# Fitting a nanobody to a helix-turn-helix protein

How does a binder grip a surface that mixes aromatic rings with charges of both signs? That is the problem posed by this HTH cro/C1-type domain-containing protein from Microbacteriaceae. Nonpolar groups favor burial, while charged ones need water or a suitable partner.

Target sequence: MQTNDSSQDGVILSIELLRIARGMTRKDLAEKLGKDQFWIGHRMNNRVMFKFHEIEAIAAAFGLTIEQFLAVPDAIPQPMQAVAS

Starting nanobody: QVQLVESGGGSVQAGGSLRLSCAASGNVSSLKDMGWFRQGPGKEREGVASILLSDGSPYYTDSVKGRFTISQDNAKNTIYLQMNSLKPEDTAMYFCAGWEDYDYDYSPGSDYTYWGRGTQVTVSS

Modelled complex:
């Protein structure tokens, strides 16, 4: 379940900020999750909604709790451990 | 369950064009997305293009952008892949795929992925 303080735009932004910080393409992230670029592409273009279990898997791929992952857009200049990990 | 049948494969010289078709039958109302994958000699299967059936939104792998166009004909439950400016690197078996869920599980035997038998495209230099 997405929280009230995040939208799918927030999820998309978290993914972009974290993957760029880690030097990952969108395709690289999708493949880490066992998916392909169509899976990530349609979601990042906001044509397909991320399911809750998908958000959990993405957060885990970045080494974050789901709460930490969802807070990334609000904390862009904030805790370096959440961004740098 | 859904059955997918590809057609339109063949041989063509580099720079040529081909149009692939994939007709869906069975419980077609369950499909959310359809698309094309390909597997070249000695290569892993890769995605080519996909289309969301609800609104026709396409997505393309970078290597085919500007050369290939995916489209749909809802009345015929059919998608098309127009392949222009073909290169020898496009030589592959092309597979139609369909998804009931946008989760796109690409593992063999996925419960939510349907596959056609494939159609061969050969591009000679």
């Amino acid at each position: 379940m997405q929280t009230n303080d995040s939208s799918q735009d927030g999820v998309i932004l978290s993914i972009e900020l974290l993957r760029i910080a880690r030097g990952m393409t969108r395709k690289d992230l999708a493949e880490k999750l066992g998916k392909d670029q169509f899976w990530i592409g349609h979601r990042m273009n906001n044509r397909v909604m991320f399911k809750f279990h998908e958000i959990e898997a993405i957060a885990a791929a970045f080494g974050l709790t789901i709460e930490q992952f969802l807070a990334v857009p609000d904390a862009i200049p904030q805790p370096m451990q959440a961004v740098a990990s | 369950q859904v059955q997918l049948v590809e057609s339109g494969g063949g041989s063509v010289q580099a720079g040529g064009s081909l149009r692939l078709s994939c007709a869906a039958s069975g419980n077609v109302s369950s499909l959310k997305d359809m698309g094309w994958f390909r597997q070249g000699p000695g290569k892993e299967r890769e995605g080519v293009a996909s289309i969301l059936l609800s609104d026709g939104s396409p997505y393309y792998t970078d290597s085919v952008k500007g050369r290939f166009t995916i489209s749909q004909d809802n009345a015929k439950n059919t998608i098309y892949l127009q392949m222009n400016s073909l290169k020898p690197e496009d030589t592959a078996m092309y597979f139609c795929a369909g998804w009931e869920d946008y989760d796109y599980d690409y593992s063999p035997g996925s419960d939510y992925t349907y596959w056609g038998r494939g159609t061969q495209v050969t591009v000679s230099s």

The structures and every effect on binding come from computation, not experiment. Numbering is sequential along each chain rather than by an antibody scheme. Each trial edits the reference, meaning the best design so far.

Initially, the binder's framework F37 and CDR2 residues S50 and Y59 meet a target helix around F38. In its CDR3, Y102 and Y106 reach the target's flanking loops.

## CDR2 and CDR3 against the helix and loops

Q: How does predicted binding shift, if at all, with S50L, L52S and Y106H?

A: It shifts downward, and the variant has no reliable pose. In the reference, S50 rests on target F38 and hydrogen-bonds to H42, L52 grazes target R47, and Y106 lies against target K35 while bonding to D36. Leucine cannot make serine's hydrogen bond, a plausible cost, though any of the edits could be responsible.

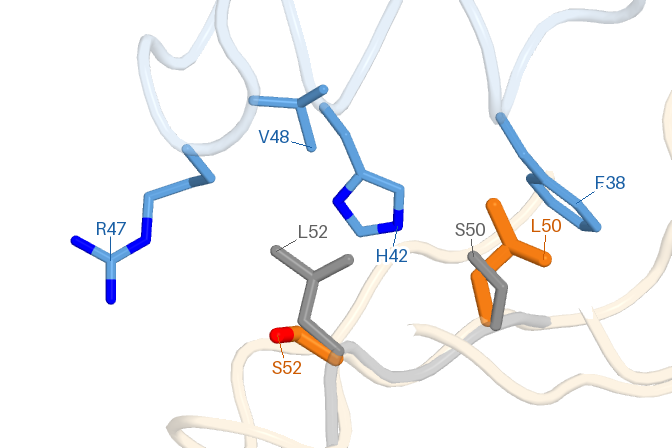
S50L and L52S laid onto the reference pose near target F38, H42, R47 and V48, with old side chains gray, new ones orange and target residues blue. Throughout, dashed lines are the polar contacts of just the one model drawn; the text counts only contacts that most of the models share.

Q: Where do Y59H and D101Y land relative to the reference?

A: Below it in predicted binding, with no dependable pose. Y59 covers target F38, G41 and H42, whereas D101 in CDR3 has no lasting contact. Histidine may suit that patch poorly, or the added tyrosine may disturb its own loop.

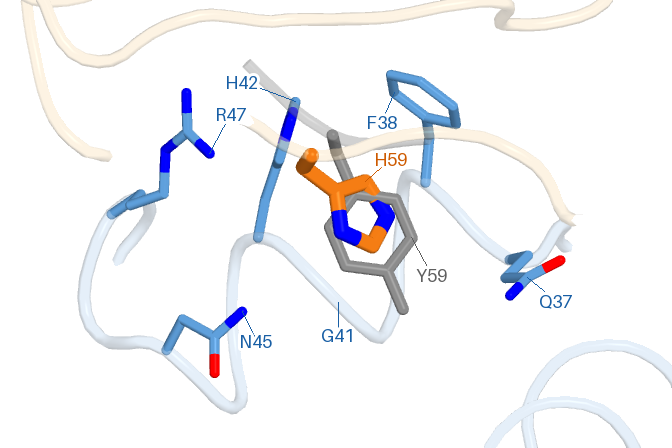
Y59H beside target F38, G41 and H42.

Q: Do D103S and Y106D enhance predicted affinity?

A: No, it is comparable, although the pose is uncertain. D103 only brushes target R43 and K51, so it may have little to lose. Replacing Y106, the partner of target D36, with another acid looks more costly, and the contacts do not explain the tie.

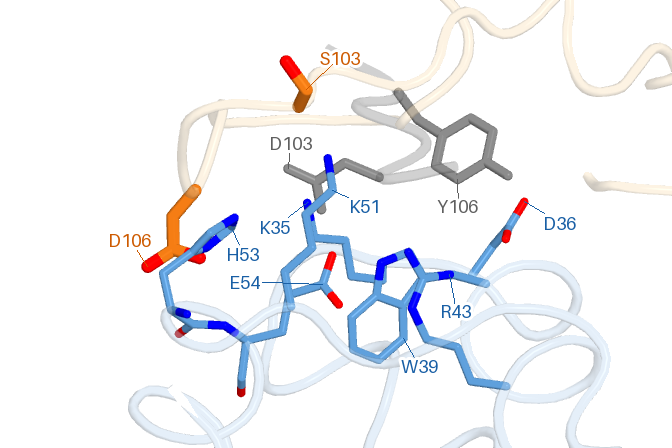
Y106D and D103S laid onto the reference pose near target K35, D36, R43 and K51.

Q: Do Y59Q and D103K make the binder less effective?

A: No, it is predicted to be about equally effective, in a shifted pose. Q59 keeps tyrosine's packing and adds hydrogen bonds to target H42 and the F38 backbone, suggesting that a ring is optional here. K103 has no steady partner. Binder K32 now meets target V48, but binder D111 approaches the like-charged target E54, perhaps offsetting the gains.

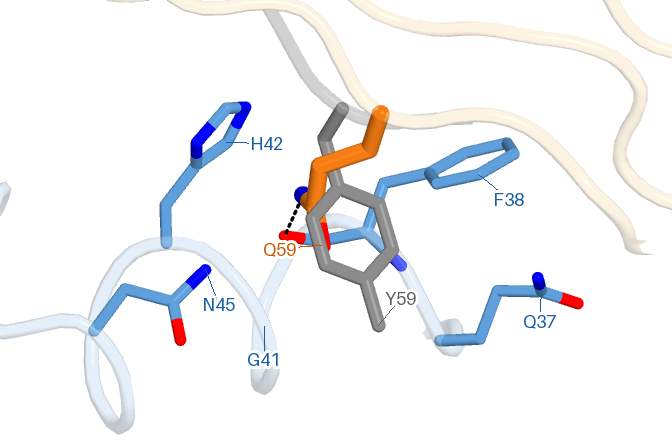
Y59Q beside target F38, G41 and H42.

Q: Which way does predicted binding move with S50W and D55E?

A: Downward, and no pose can be trusted. D55 in CDR2 has no steady contact to lose. Tryptophan is far bulkier than the serine that sits against target F38 and H42, so crowding is a reasonable suspicion.

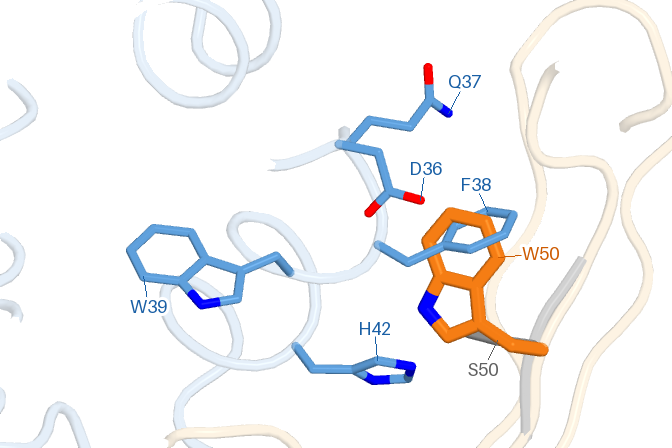
S50W laid onto the reference pose near target F38, W39 and H42.

Q: Where does the variant with S57L and Y102F land?

A: Below the reference in predicted binding, without a settled pose. S57 in CDR2 skims target R47, and Y102 leans on target V48. Each edit removes a hydroxyl, but neither hydroxyl bonds to the target in the reference, so the contacts leave the loss unexplained.

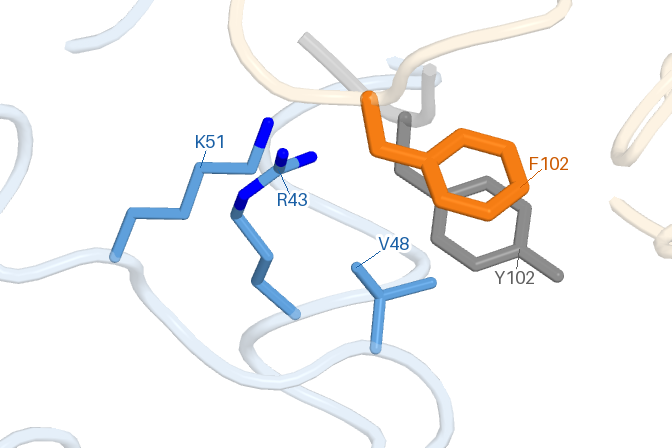
Y102F laid onto the reference pose near target R43, V48 and K51.

Q: Is affinity expected to rise with S50M and Y104I?

A: No, it is expected to fall, and the pose is unreliable. Y104 in CDR3 has only a glancing contact with target R43. Methionine, though flexible, cannot replace the serine hydroxyl that bonds to target H42, which again casts suspicion on position 50 without isolating it.

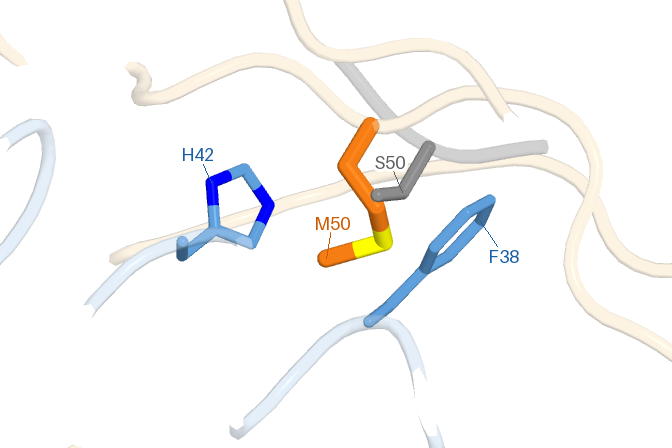
S50M beside target F38 and H42.

## CDR1, CDR3 and the edge of the interface

Q: Do V28I, S30I and Y104L weaken predicted binding?

A: No, it stays about level. Positions 28 and 30 in CDR1 have no stable target contact before or after, and L104 grazes target R43 as tyrosine does. Binder T61 and D62 newly meet target F38 and Q37, respectively, with no evident net benefit.

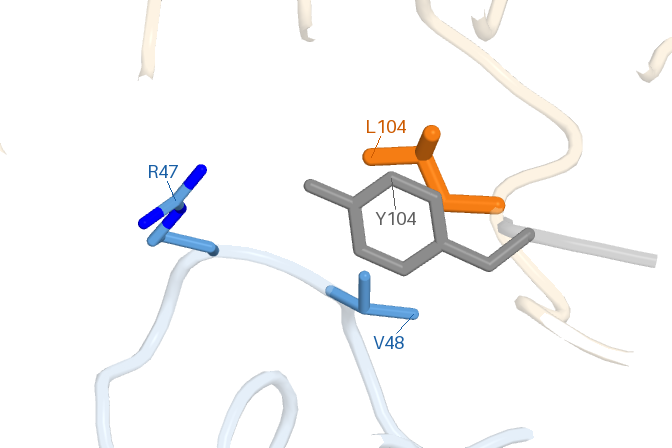
Y104L, with the old binder laid onto the new pose, near target R47 and V48.

Q: How does predicted binding shift with S30I, and with W99F and Y112R in CDR3 alongside it?

A: It shifts far upward, and this variant becomes the reference. None of these positions touches the target steadily, before or after. The pose moves, and binder S57 settles against target R47. The edits may act through loop shape, but direct contacts do not account for the gain, and no single edit can take the credit.

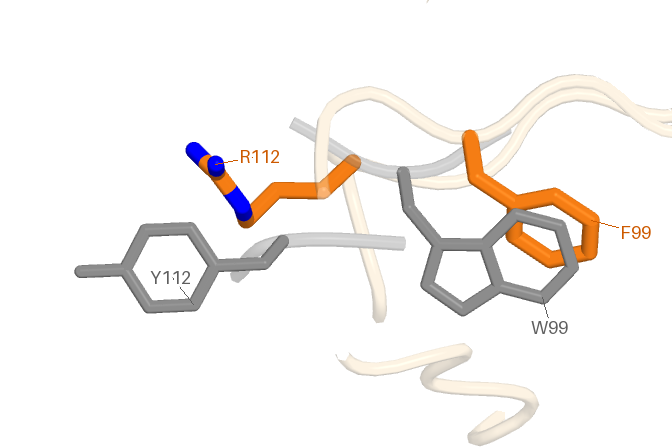
W99F and Y112R, with no target residue close enough to be drawn.

## The helix face and the contacts that flank it

Q: Where do S50L and P58Q land against this reference?

A: Far below it in predicted binding, with no convincing pose. Leucine again removes the hydroxyl that bonds to target H42. P58 in CDR2 hardly reaches H42, but replacing proline could also loosen the backbone beside Y59.

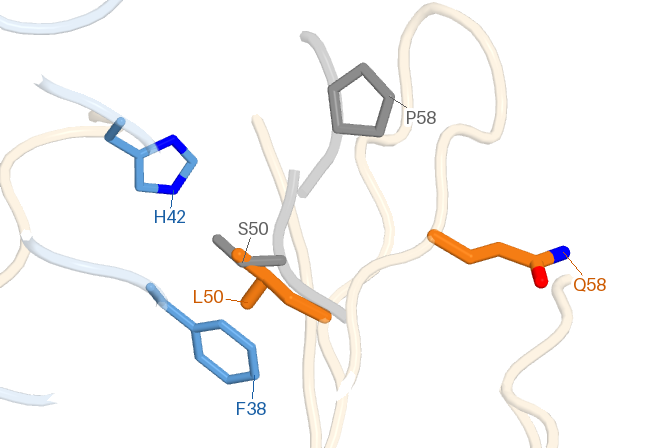
S50L and P58Q near target F38 and H42.

Q: Do Y59F and Y102T enhance predicted affinity?

A: No, it is greatly diminished. F59 retains the contacts Y59 now has with target Q37, F38 and G41, and adds H42. T102, however, loses the backbone hydrogen bond that Y102 makes to target R43 in this pose, and scarcely reaches V48.

Binder D103 takes over the R43 bond and moves away from target E54, while binder T61 and Y104 gain packing. Yet binder L52 and S57 let go of target H42 and R47, respectively. Losing the ring against V48 is a plausible contributor.

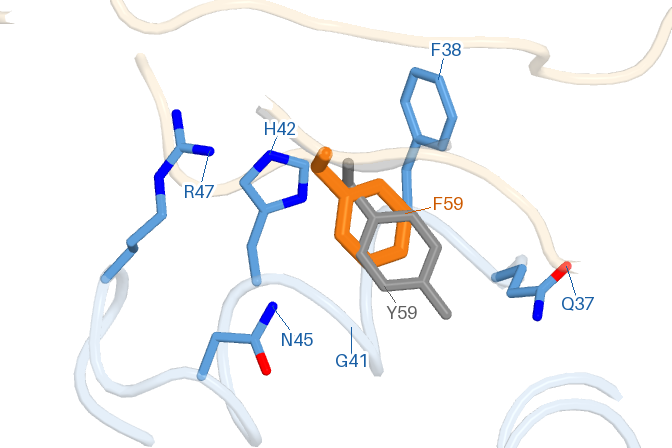
Y59F beside target Q37, F38, G41 and H42.

Q: Do Y59W and Y102H leave the binder less effective?

A: Yes, by prediction. W59 keeps tyrosine's contacts and adds target H42, and H102 preserves both the R43 bond and the V48 packing. Binder F99 reaches target F38, but binder Y106 loses its hydrogen bond to target D36. That loss may matter, and more contact with the helix does not guarantee improvement.

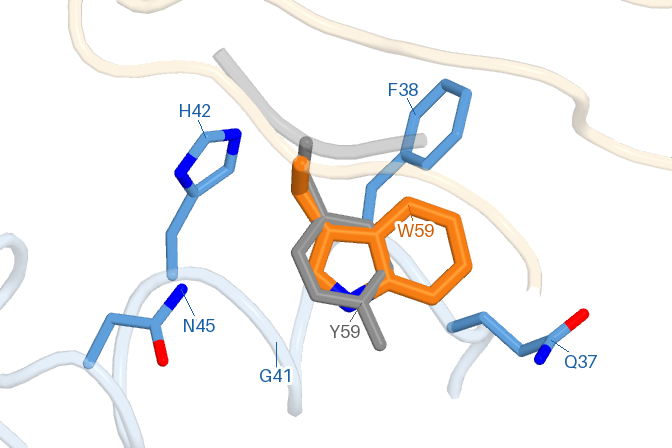
Y59W beside target Q37, F38, G41 and H42.

Q: What happens to predicted binding with S50Y and Y106F?

A: It drops sharply, leaving no credible pose. Tyrosine offers a hydroxyl at position 50, but on a much longer side chain that probably cannot fit against target F38 and H42. F106 also lacks the hydroxyl with which Y106 bonds to target D36.

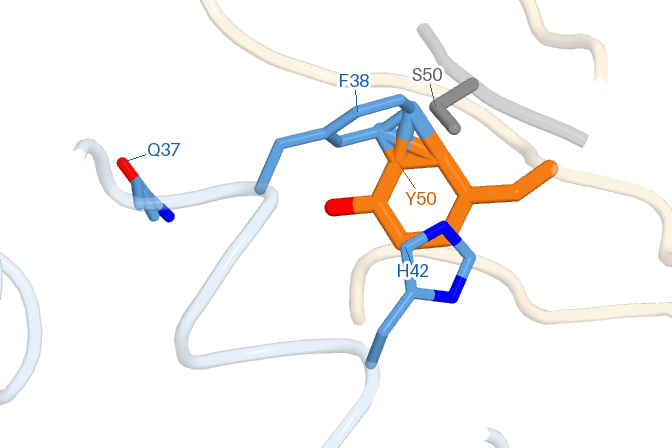
S50Y beside target Q37, F38 and H42.

Q: Where does the variant with I30S and Y104G stand?

A: Far below the reference in predicted binding, with its pose unresolved. Y104 now lies against target F38 and W39, and glycine removes that side chain while making the loop more flexible. I30 has no steady target contact, but reverting it could undo part of the earlier gain.

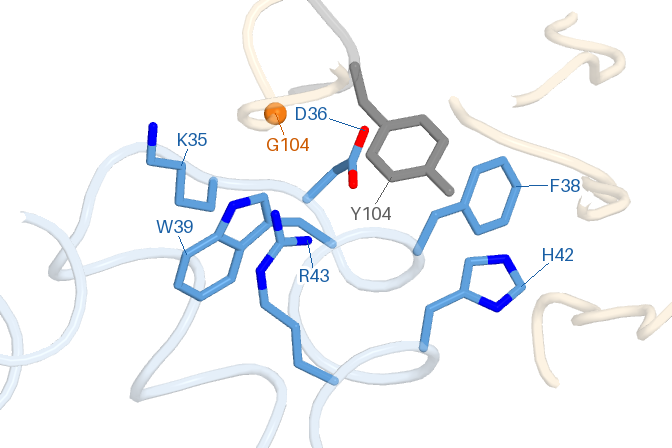
Y104G near target D36, F38 and W39.

Q: Do D55P and Y104R enhance predicted affinity?

A: Yes, and this variant becomes the reference. R104 keeps the packing on target F38 and W39 and adds packing and a salt bridge with D36. Arginine plausibly suits this spot because it can lie along rings while presenting a charge to the acid. P55 gives up only a faint contact with target R47. Binder D103 gains a backbone hydrogen bond to target K35, while binder F37 leaves target F38.

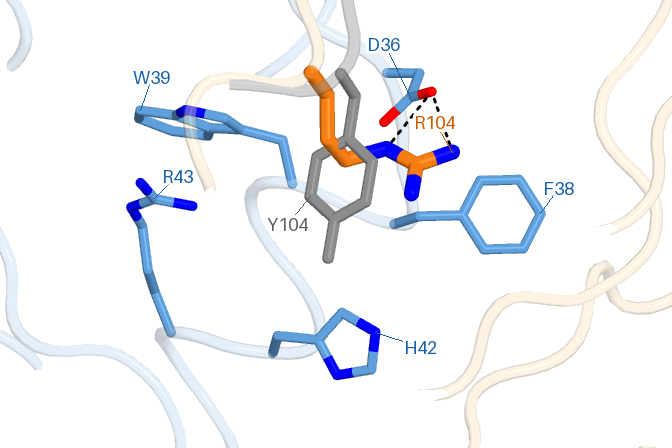
Y104R beside target D36, F38 and W39.

Q: Do P55D and Y59V render the binder less effective?

A: No, it is predicted to be more effective, and both edits are kept. The restored D55 forms a salt bridge with target R47, which proline cannot. V59 holds tyrosine's contacts with target F38 and G41 and adds H42, while binder L52 gains target V48. A compact side chain may let CDR2 sit closer, though the effects of the edits cannot be separated.

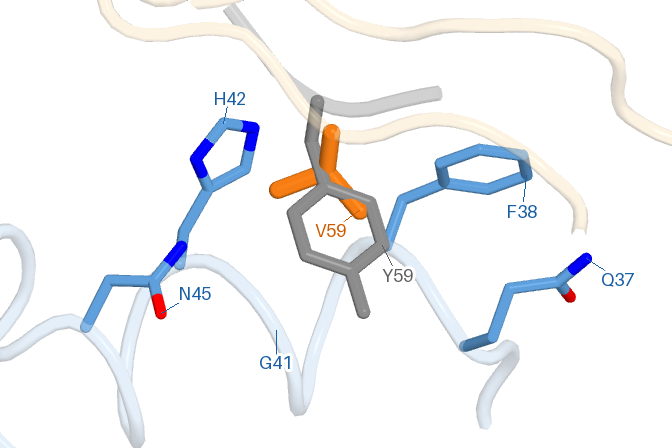
Y59V beside target F38, G41 and H42.

## What this target wants

That last variant is the best overall. It carries S30I, Y59V, W99F, Y104R and Y112R, has a confidently modelled interface, and is predicted to bind far better than the start.

Final nanobody: QVQLVESGGGSVQAGGSLRLSCAASGNVSILKDMGWFRQGPGKEREGVASILLSDGSPVYTDSVKGRFTISQDNAKNTIYLQMNSLKPEDTAMYFCAGFEDYDRDYSPGSDRTYWGRGTQVTVSS

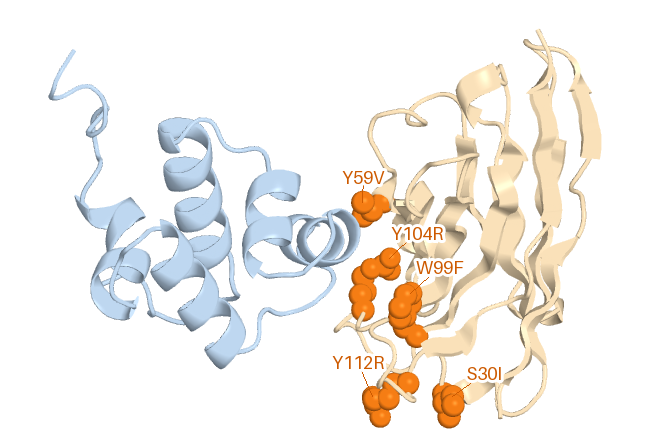
The final complex, with the target pale blue, the binder pale orange and side chains that differ from the start as orange spheres.

Against target F38 and H42, the predictions favor a small hydrogen-bonding serine at binder position 50 and a compact valine at 59. Binder L52 packs on target H42, R47 and V48. Binder D55 and S57 give target R47 a countercharge and a hydrogen bond, and framework T61 bonds to target Q37.

In CDR3, they favor tyrosine at 102 against target V48, arginine at 104 spanning target D36, F38 and W39, and tyrosine at 106 bonding to D36. Binder D103 pairs with target K51, though it also sits near the like-charged E54. I30, F99 and R112 are best kept together, since their benefit appears as a group.

The predictions discourage larger side chains at 50, replacing Y102, glycine at 104 and phenylalanine at 106. Because every trial combines edits, these preferences remain inferences, with the most repeated support for keeping S50.